# Fitting an antibody to a charged helical surface

How can a binder grip a surface where acidic and basic side chains surround a few nonpolar ones? It must cover the nonpolar groups while giving buried charges new partners in place of water. That is the problem posed by this site of helices and loops on soluble guanylate cyclase 89Da (Gyc89Da) from Drosophila melanogaster.

Target sequence: MYGMLYESVQHYVQEEYGVDIWRKVCHIIDCKHNSFKTHQIYPDKLMPDIAEALSACTGESFDFCMNFFGRCFVRFFSNFGYDKMIRSTGRYFCDFLQSIDNIHLIMRFTYPKMKSPSMQLTNMDDNGAVILYRSSRTGMSKYLIGQMTEVAREFYGLEIKAYVIESQNDISGGTAGPIKLTDGPLTVIVKYRLDFD

Starting antibody Fv: VH: EVQLVESGGGLVQPGGSLRLSCAASGFTFSKYWMHWLRQVPGKGPVWVSRIYSDGTRTNYADSVRGRFTISRDNANNTLFLQMNSLRADDTALYFCAKAYKGSWYFDYWGQGTPVTVSS VL: EIVLTQSPVTLSVSPGERVTLSCRASQSVDSYLAWYQQKLGQGPRLLIYGASTRATDIPARFSGSGSETEFTLTISSLQSEDFAVYYCQQWDYWPYTFGQGTKLEIK

Folding the sequences together gives this model.
Amino acid sequence: MYGMLYESVQHYVQEEYGVDIWRKVCHIIDCKHNSFKTHQIYPDKLMPDIAEALSACTGESFDFCMNFFGRCFVRFFSNFGYDKMIRSTGRYFCDFLQSIDNIHLIMRFTYPKMKSPSMQLTNMDDNGAVILYRSSRTGMSKYLIGQMTEVAREFYGLEIKAYVIESQNDISGGTAGPIKLTDGPLTVIVKYRLDFD
Amino acid sequence: EVQLVESGGGLVQPGGSLRLSCAASGFTFSKYWMHWLRQVPGKGPVWVSRIYSDGTRTNYADSVRGRFTISRDNANNTLFLQMNSLRADDTALYFCAKAYKGSWYFDYWGQGTPVTVSS
Amino acid sequence: EIVLTQSPVTLSVSPGERVTLSCRASQSVDSYLAWYQQKLGQGPRLLIYGASTRATDIPARFSGSGSETEFTLTISSLQSEDFAVYYCQQWDYWPYTFGQGTKLEIK
């Protein structure tokens, strides 16, 4: 994952839990970075490792920490101007959902080594939507739920409930405890239901 | 001057309920995480529950999860603990305490309110 | 969870004496240790945090030291108002736990 994702985690962990918590997390995972470089690639396992350490320090669940990290990344968007890109997809949250794959293609001009998931809006009605997610990464369900929930809230003023309704080749639908990201040959396929309020 | 004043303690039978209050003054209440701790005489304090500064997140010790509910009223600078299905081992002196956001030690505590659960 | 064991359980001393209280952790807590004073009928008062940093308005006669598993609170010249129960608390790993206390009594 690019360092921008880990910059967002460091920033909002320090803001919410304080600098002492961040130091403890770095000590637990043996991280020697004072800061992350936005355009540098870091190991994917670093994200769940940080979540596990934060869970141990704060008493929050691993799933909550991963969800929180997804929300952190969305909050961090405004520092890079991606809020304008999201708003340009249309007036409604479903316009954004239909445009996610195009947004990832545009981001590859700045982040050419980005391994983005495929995210397809497969069903939509007045009460919600279904997203088909495909990725080489396991255990990202709570992180993605955090991202989608925060985009809906921050950019569209919409409260949503997002959850896994079906999964293949993922770790227990992404709700089982601490995970290790894999370079496995299998494609992770997850269906998300988004209930709109 | 920071002040935390607990109230609402008393004698109650097993299975009963109590609602504790903590009146806060001398600091910007809505900027701080608030905690409940309890202490059996002759023993050290034990953490019970916490609530985030905006009230959106709560956490509980395993011994009280599902029975106790922490809440706050930031408009009136008041912290609450609703205690249901009380047991004899909930008998203790109950304190509210504040911690600065990002601090994990408790810089100010109230005087405590006693809770006794017995037949 | 991390167990904090304080010693002695009770210490009888006279005003003016130098007092040393011990706190031992069941595993390393780095320097994430706090000390509290509790007088009868009152809530705990924060004395020391980060093993050695005095809290606001705490007299210089109180000092903390130690790291990892072994910590001490020292009162360099005991005053009459210092007779109380003293607790250590770790805040390294959840759940954050307290020691059983050391009662400081007048001899």

Binder residues are marked VH or VL and numbered sequentially along each chain, without an antibody numbering scheme. All structures and binding effects here are computed, and none is measured. Each variant is made from the best design so far, called the reference, and compared with it.

## 1. VH 57 and VL 91, 93 and 94

Does VH p.Arg57Phe, with VL p.Trp91Gly, p.Tyr93Met and p.Trp94His, strengthen the hold on the target?

No, predicted binding gets far weaker, and the starting design stays the reference. There, VH Arg57 in CDR-H2 forms a salt bridge with target Glu60 and rests against target Phe64. In CDR-L3, VL Trp91 lies against target Asp20, VL Tyr93 against target Ile28, and VL Trp94 against target Thr58 and Gly59.

The variant cannot be placed reliably, so its contacts are unknown. Losing a charge pair and three large aromatic side chains plausibly explains the drop, but no replacement can be singled out.

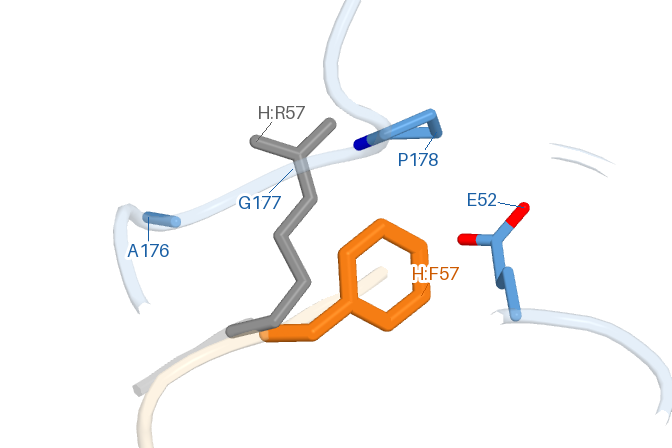
VH p.Arg57Phe with the old binder overlaid on the new pose, showing the old side chain in gray, the new in orange, and target Glu52, Ala176, Gly177 and Pro178 in blue. Each close-up shows one of several predicted models, with close polar atoms joined by dashes; the text counts only contacts that most of the models share.

## 2. VH 98 and 103 and VL 91

How would you summarise the binding consequence of VH p.Lys98Arg and p.Ser103His with VL p.Trp91Tyr?

Predicted binding is essentially unaltered, so the reference stands. Neither VH position, both in CDR-H3, touches the target consistently before or after. VL Tyr91 gives up the tryptophan's packing against target Asp20 but keeps the backbone hydrogen bond to target Lys24, a bond that needs no particular ring.

Elsewhere, VH Arg57 switches its salt bridge from target Glu60 to Glu16, and VH Tyr52 loses its hydrogen bond to target Tyr17.

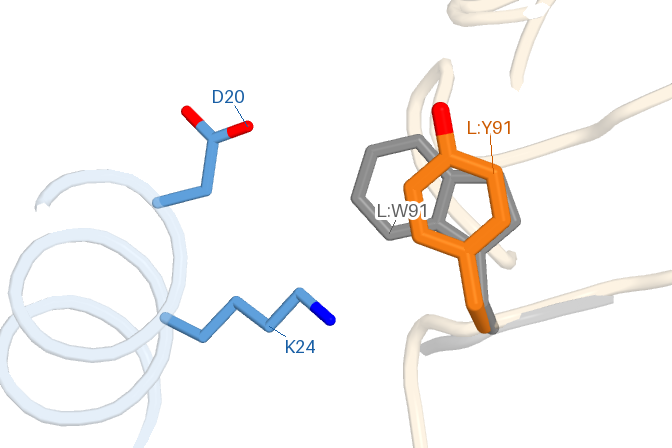
VL p.Trp91Tyr beside target Asp20 and Lys24.

## 3. VH 98 and 99 and VL 91

Which binds more strongly, the reference or a variant with VH p.Lys98Arg, VH p.Ala99Gly and VL p.Trp91Tyr?

The reference is predicted to bind more strongly and is kept. VH Ala99 in CDR-H3 has no lasting target contact, and the variant's pose is too uncertain to interpret. Compared with variant 2, this one adds the glycine and lacks VH His103. Glycine may loosen the loop, although the comparison does not isolate it.

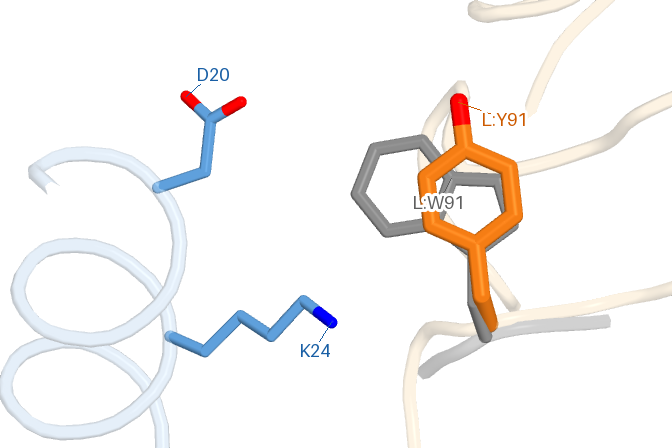
VL p.Trp91Tyr with target Asp20 and Lys24.

## 4. VH 56, 98, 99 and 103 and VL 91

Are VH p.Thr56Lys, p.Lys98Arg, p.Ala99Val and p.Ser103His, with VL p.Trp91Tyr, good or bad news for binding?

Good news: predicted binding rises greatly, and all five replacements enter the new reference. The contacts do not explain why. None of the four VH positions engages the target steadily, before or after. VL Tyr91 again keeps its backbone bond to target Lys24 without packing against Asp20, and VH Tyr52 loses its hydrogen bond to target Tyr17.

Only VH Lys56 in CDR-H2 and VH Val99 distinguish this from variant 2. Lysine might complement the site's acidity, and branched valine might steady CDR-H3, but their contributions cannot be separated.

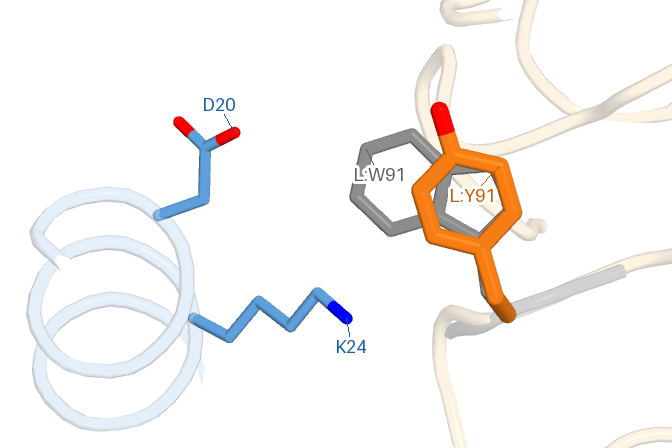
VL p.Trp91Tyr near target Asp20 and Lys24.

## 5. VH 99 and VL 50, 89 and 93

What consequence does VH p.Val99Thr, with VL p.Gly50Lys, p.Gln89Leu and p.Tyr93Phe, have for binding?

Modelled binding becomes stronger, and this variant becomes the reference. Where VL Gly50 in CDR-L2 has no stable contact, lysine reaches target Asp20 to form a salt bridge, though it also approaches the like charge of target Arg23. VL Phe93 covers target Ile28 as tyrosine does, suggesting that this nonpolar contact needs no hydroxyl.

VH 99 and VL 89 remain without steady target partners. The salt bridge is a plausible contributor, but all four replacements arrive together.

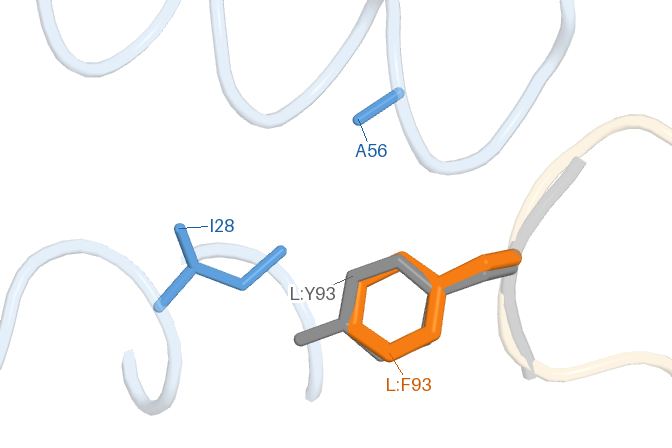
VL p.Tyr93Phe beside target Ile28 and Ala56.

## 6. VL 93 and 94

Do VL p.Phe93Glu and p.Trp94Leu strengthen the binder's grip?

No, computed binding gets much weaker, and neither is kept. In the reference, VL Phe93 covers target Ile28, while VL Trp94 lies over target Thr58 and Gly59 and shares a backbone-to-backbone hydrogen bond with target Ala56.

No trustworthy pose emerges for the variant. A carboxylate probably suits isoleucine poorly, and leucine lacks tryptophan's broad, flat face. Either or both could be responsible.

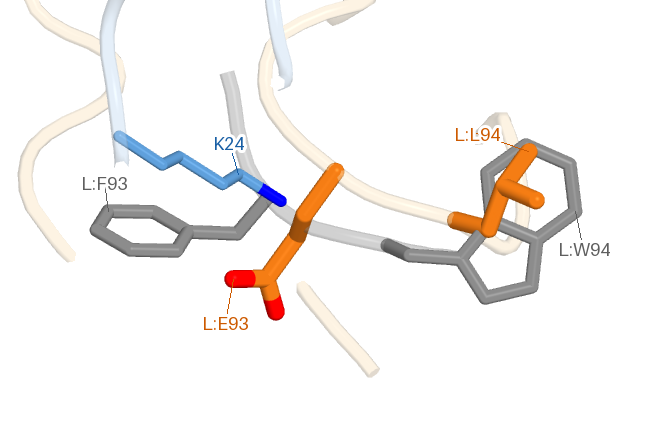
VL p.Trp94Leu and p.Phe93Glu near target Lys24, with the old binder overlaid on the new pose.

## 7. VH 54

In brief, what does VH p.Asp54Ser do to binding?

Predicted binding stays about the same, and the reference is retained. Neither aspartate nor serine at this CDR-H2 position holds a target contact, so the charge appears dispensable. VH Arg57 loses a salt bridge to target Glu16 and a hydrogen bond to target Tyr17 at no evident cost.

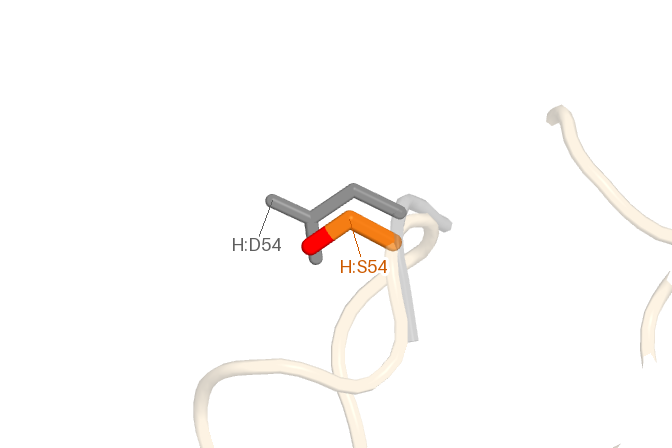
VH p.Asp54Ser, with no target residue close enough to draw.

## 8. VH 31

Set VH p.Lys31Ser against the reference: which binds more strongly?

Neither; they look equivalent in the prediction, so the lysine stays. This CDR-H1 position has no regular target partner with either side chain. The salt bridge from VH Arg50 to target Glu60 and the packing of VH Lys101 against target Glu16 both disappear, suggesting that neither is decisive.

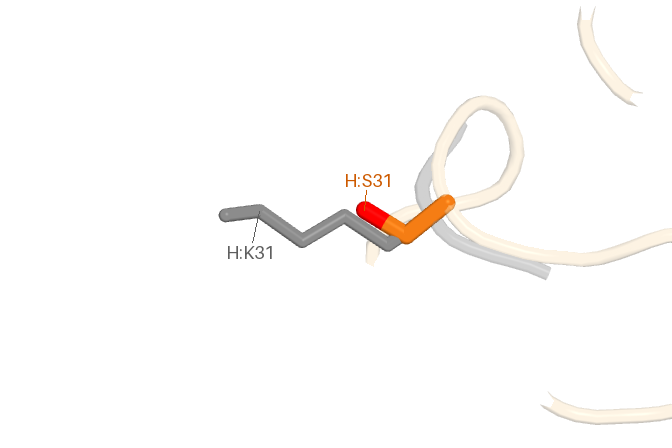
VH p.Lys31Ser, with no target residue in drawing range.

## 9. VH 58

Is VH p.Thr58Ile good or bad news for binding?

It is predicted to be neutral news and is not carried forward. Neither side chain at this CDR-H2 position engages the target steadily. Elsewhere, target Arg23 gains a salt bridge with VL Asp30 and a hydrogen bond with VL Tyr32, and is no longer close to VL Lys50. Meanwhile, VH Arg57 loses its links to target Glu16 and Tyr17. Attractive new contacts need not add up to a better design.

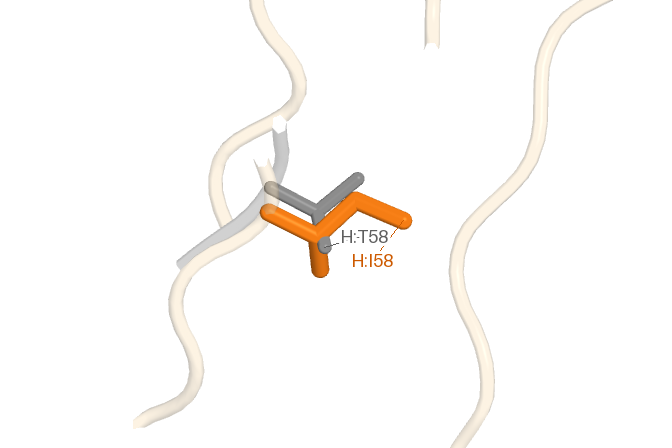
VH p.Thr58Ile, with no target residue near enough to show.

## 10. VH 31 and 54

What consequence do VH p.Lys31Ser and p.Asp54Ser have together?

Practically none; modelled binding is unchanged, as is the reference. Both positions still lack steady target contacts, consistent with their neutral single replacements. VL Asp92 gains a salt bridge and a backbone hydrogen bond with target Lys24, while VH Arg57 loses its bonds to target Glu16 and Tyr17, and VH Lys101 stops packing against that glutamate.

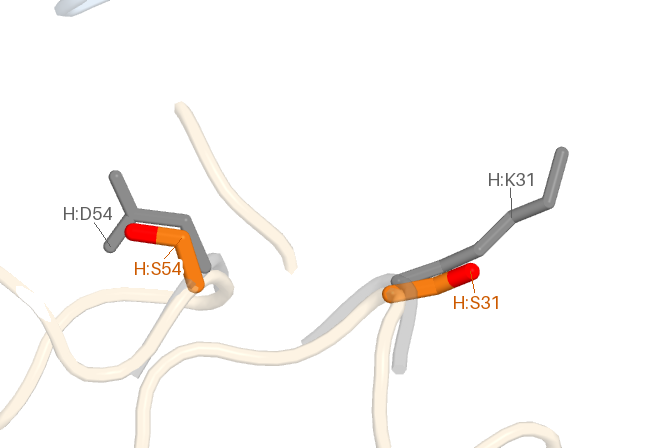
VH p.Lys31Ser and p.Asp54Ser, with no target residue close enough to draw.

## 11. VL 89

Does VL p.Leu89Phe strengthen the hold on the target?

Yes, it strengthens predicted binding and joins the reference. Here a single replacement earns the credit, yet the contacts offer no explanation. Neither residue touches the target consistently, and the only contact change is the loss of the salt bridge between VH Arg50 and target Glu60.

This position at the base of CDR-L3 usually faces the junction of VH and VL. A larger ring may fill that space better and support the binding loops.

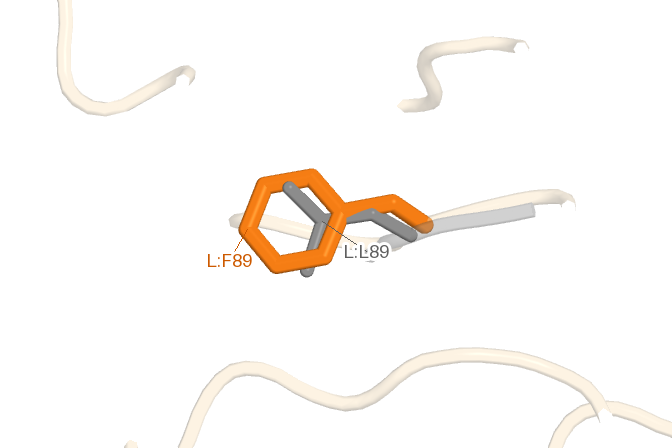
VL p.Leu89Phe, with no target residue in drawing range.

## 12. VH 31 and 54 with VL Phe89 present

How would you summarise the effect of VH p.Lys31Ser and p.Asp54Ser on this reference?

Computed binding is again about the same, and the pair is left out. Neither position has a persistent target contact before or after, and nothing shifts elsewhere. These two charges seem to matter little in either background.

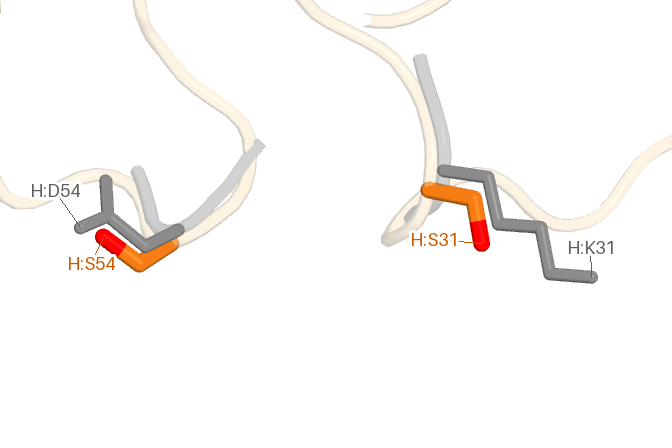
VH p.Lys31Ser and p.Asp54Ser, with no target residue near enough to show.

## 13. VH 52

Which binds more strongly, VH p.Tyr52Ile or the reference?

The reference does, according to the prediction, and it stays. VH Tyr52 in CDR-H2 leans against target Tyr17 and hydrogen-bonds to target Glu60. Isoleucine, shorter and without a hydroxyl, keeps neither contact, which probably explains the decline.

Salt bridges form from VH Arg50 to target Glu60 and from VH Lys101 to target Glu16, and VL Asp92 gains a backbone bond to target Lys24, but these apparently do not compensate.

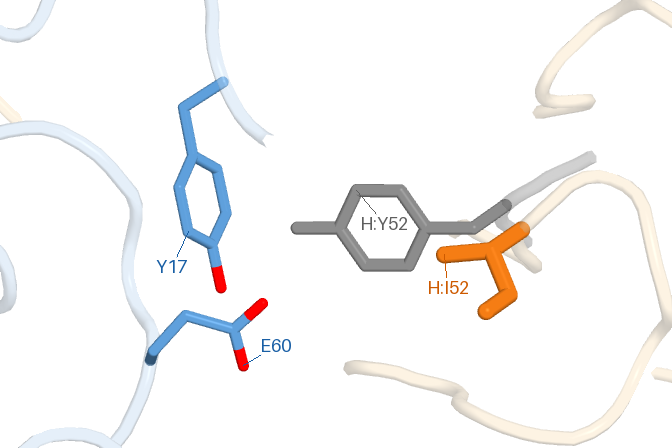
VH p.Tyr52Ile beside target Tyr17 and Glu60.

## 14. VH 57 and 104 and VL 50

What consequence do VH p.Arg57Phe, VH p.Trp104Tyr and VL p.Lys50Val have for binding?

Predicted binding becomes far weaker, so the reference stands. There, VH Arg57 pairs with target Glu60 and VL Lys50 with target Asp20. VH Trp104 in CDR-H3 nestles against target Tyr17, Ile21 and Thr58 and hydrogen-bonds to the backbone of that tyrosine.

The variant has no dependable pose. Phenylalanine and valine cannot form salt bridges, and tyrosine may not reproduce tryptophan's fit, but each replacement's share of the loss is unknown.

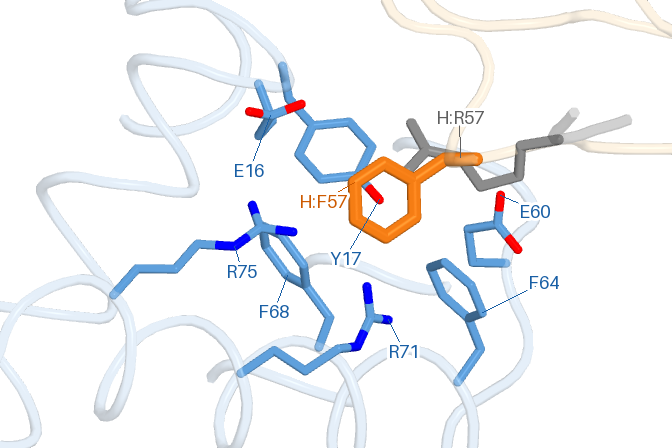
VH p.Arg57Phe with target residues including Glu16, Tyr17, Glu60 and Phe64.

## What this target wants from a binder

The best design is variant 11, with a confidently modelled interface and far stronger predicted binding than the start. It carries VH p.Thr56Lys, p.Lys98Arg, p.Ala99Thr and p.Ser103His, and VL p.Gly50Lys, p.Gln89Phe, p.Trp91Tyr and p.Tyr93Phe.

Final sequence: VH: EVQLVESGGGLVQPGGSLRLSCAASGFTFSKYWMHWLRQVPGKGPVWVSRIYSDGKRTNYADSVRGRFTISRDNANNTLFLQMNSLRADDTALYFCARTYKGHWYFDYWGQGTPVTVSS VL: EIVLTQSPVTLSVSPGERVTLSCRASQSVDSYLAWYQQKLGQGPRLLIYKASTRATDIPARFSGSGSETEFTLTISSLQSEDFAVYYCFQYDFWPYTFGQGTKLEIK

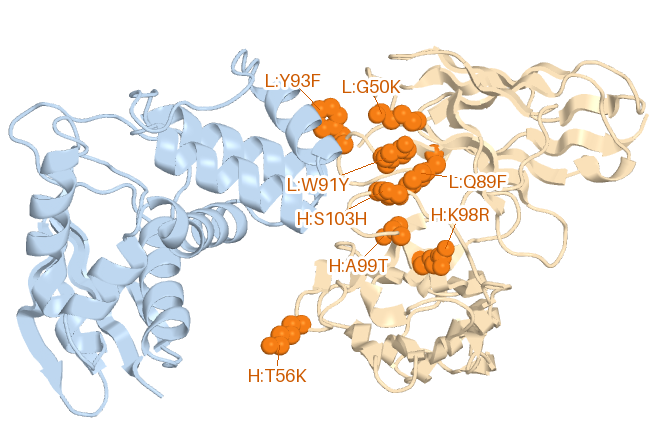
The final complex, with the target pale blue, the binder pale orange, and side chains that differ from the start as orange spheres.

The predictions favor aromatic side chains over the site's uncharged patches: VH Tyr52 on target Tyr17, VH Trp104 on target Tyr17, Ile21 and Thr58, VL Phe93 on target Ile28 and Ala56, and VL Trp94 on target Thr58 and Gly59. Of these, only VH Tyr52 is tested alone.

Around those rings, the favored design supplies polar partners. VH Arg57, Tyr52 and Asn59 meet target Glu60, VL Lys50 meets target Asp20, and the backbone of VL Tyr91 meets target Lys24. VH Arg50 and VL Tyr96 hydrogen-bond to the target backbone at Thr58 and Cys57, respectively. Behind the interface, the predictions prefer phenylalanine to leucine at VL 89 and, less certainly, favor valine or threonine at VH 99.

They disfavor isoleucine at VH 52, along with combinations that put glycine at VH 99, strip the rings from CDR-L3, or exchange the positive partners of target Glu60 and Asp20 for nonpolar side chains.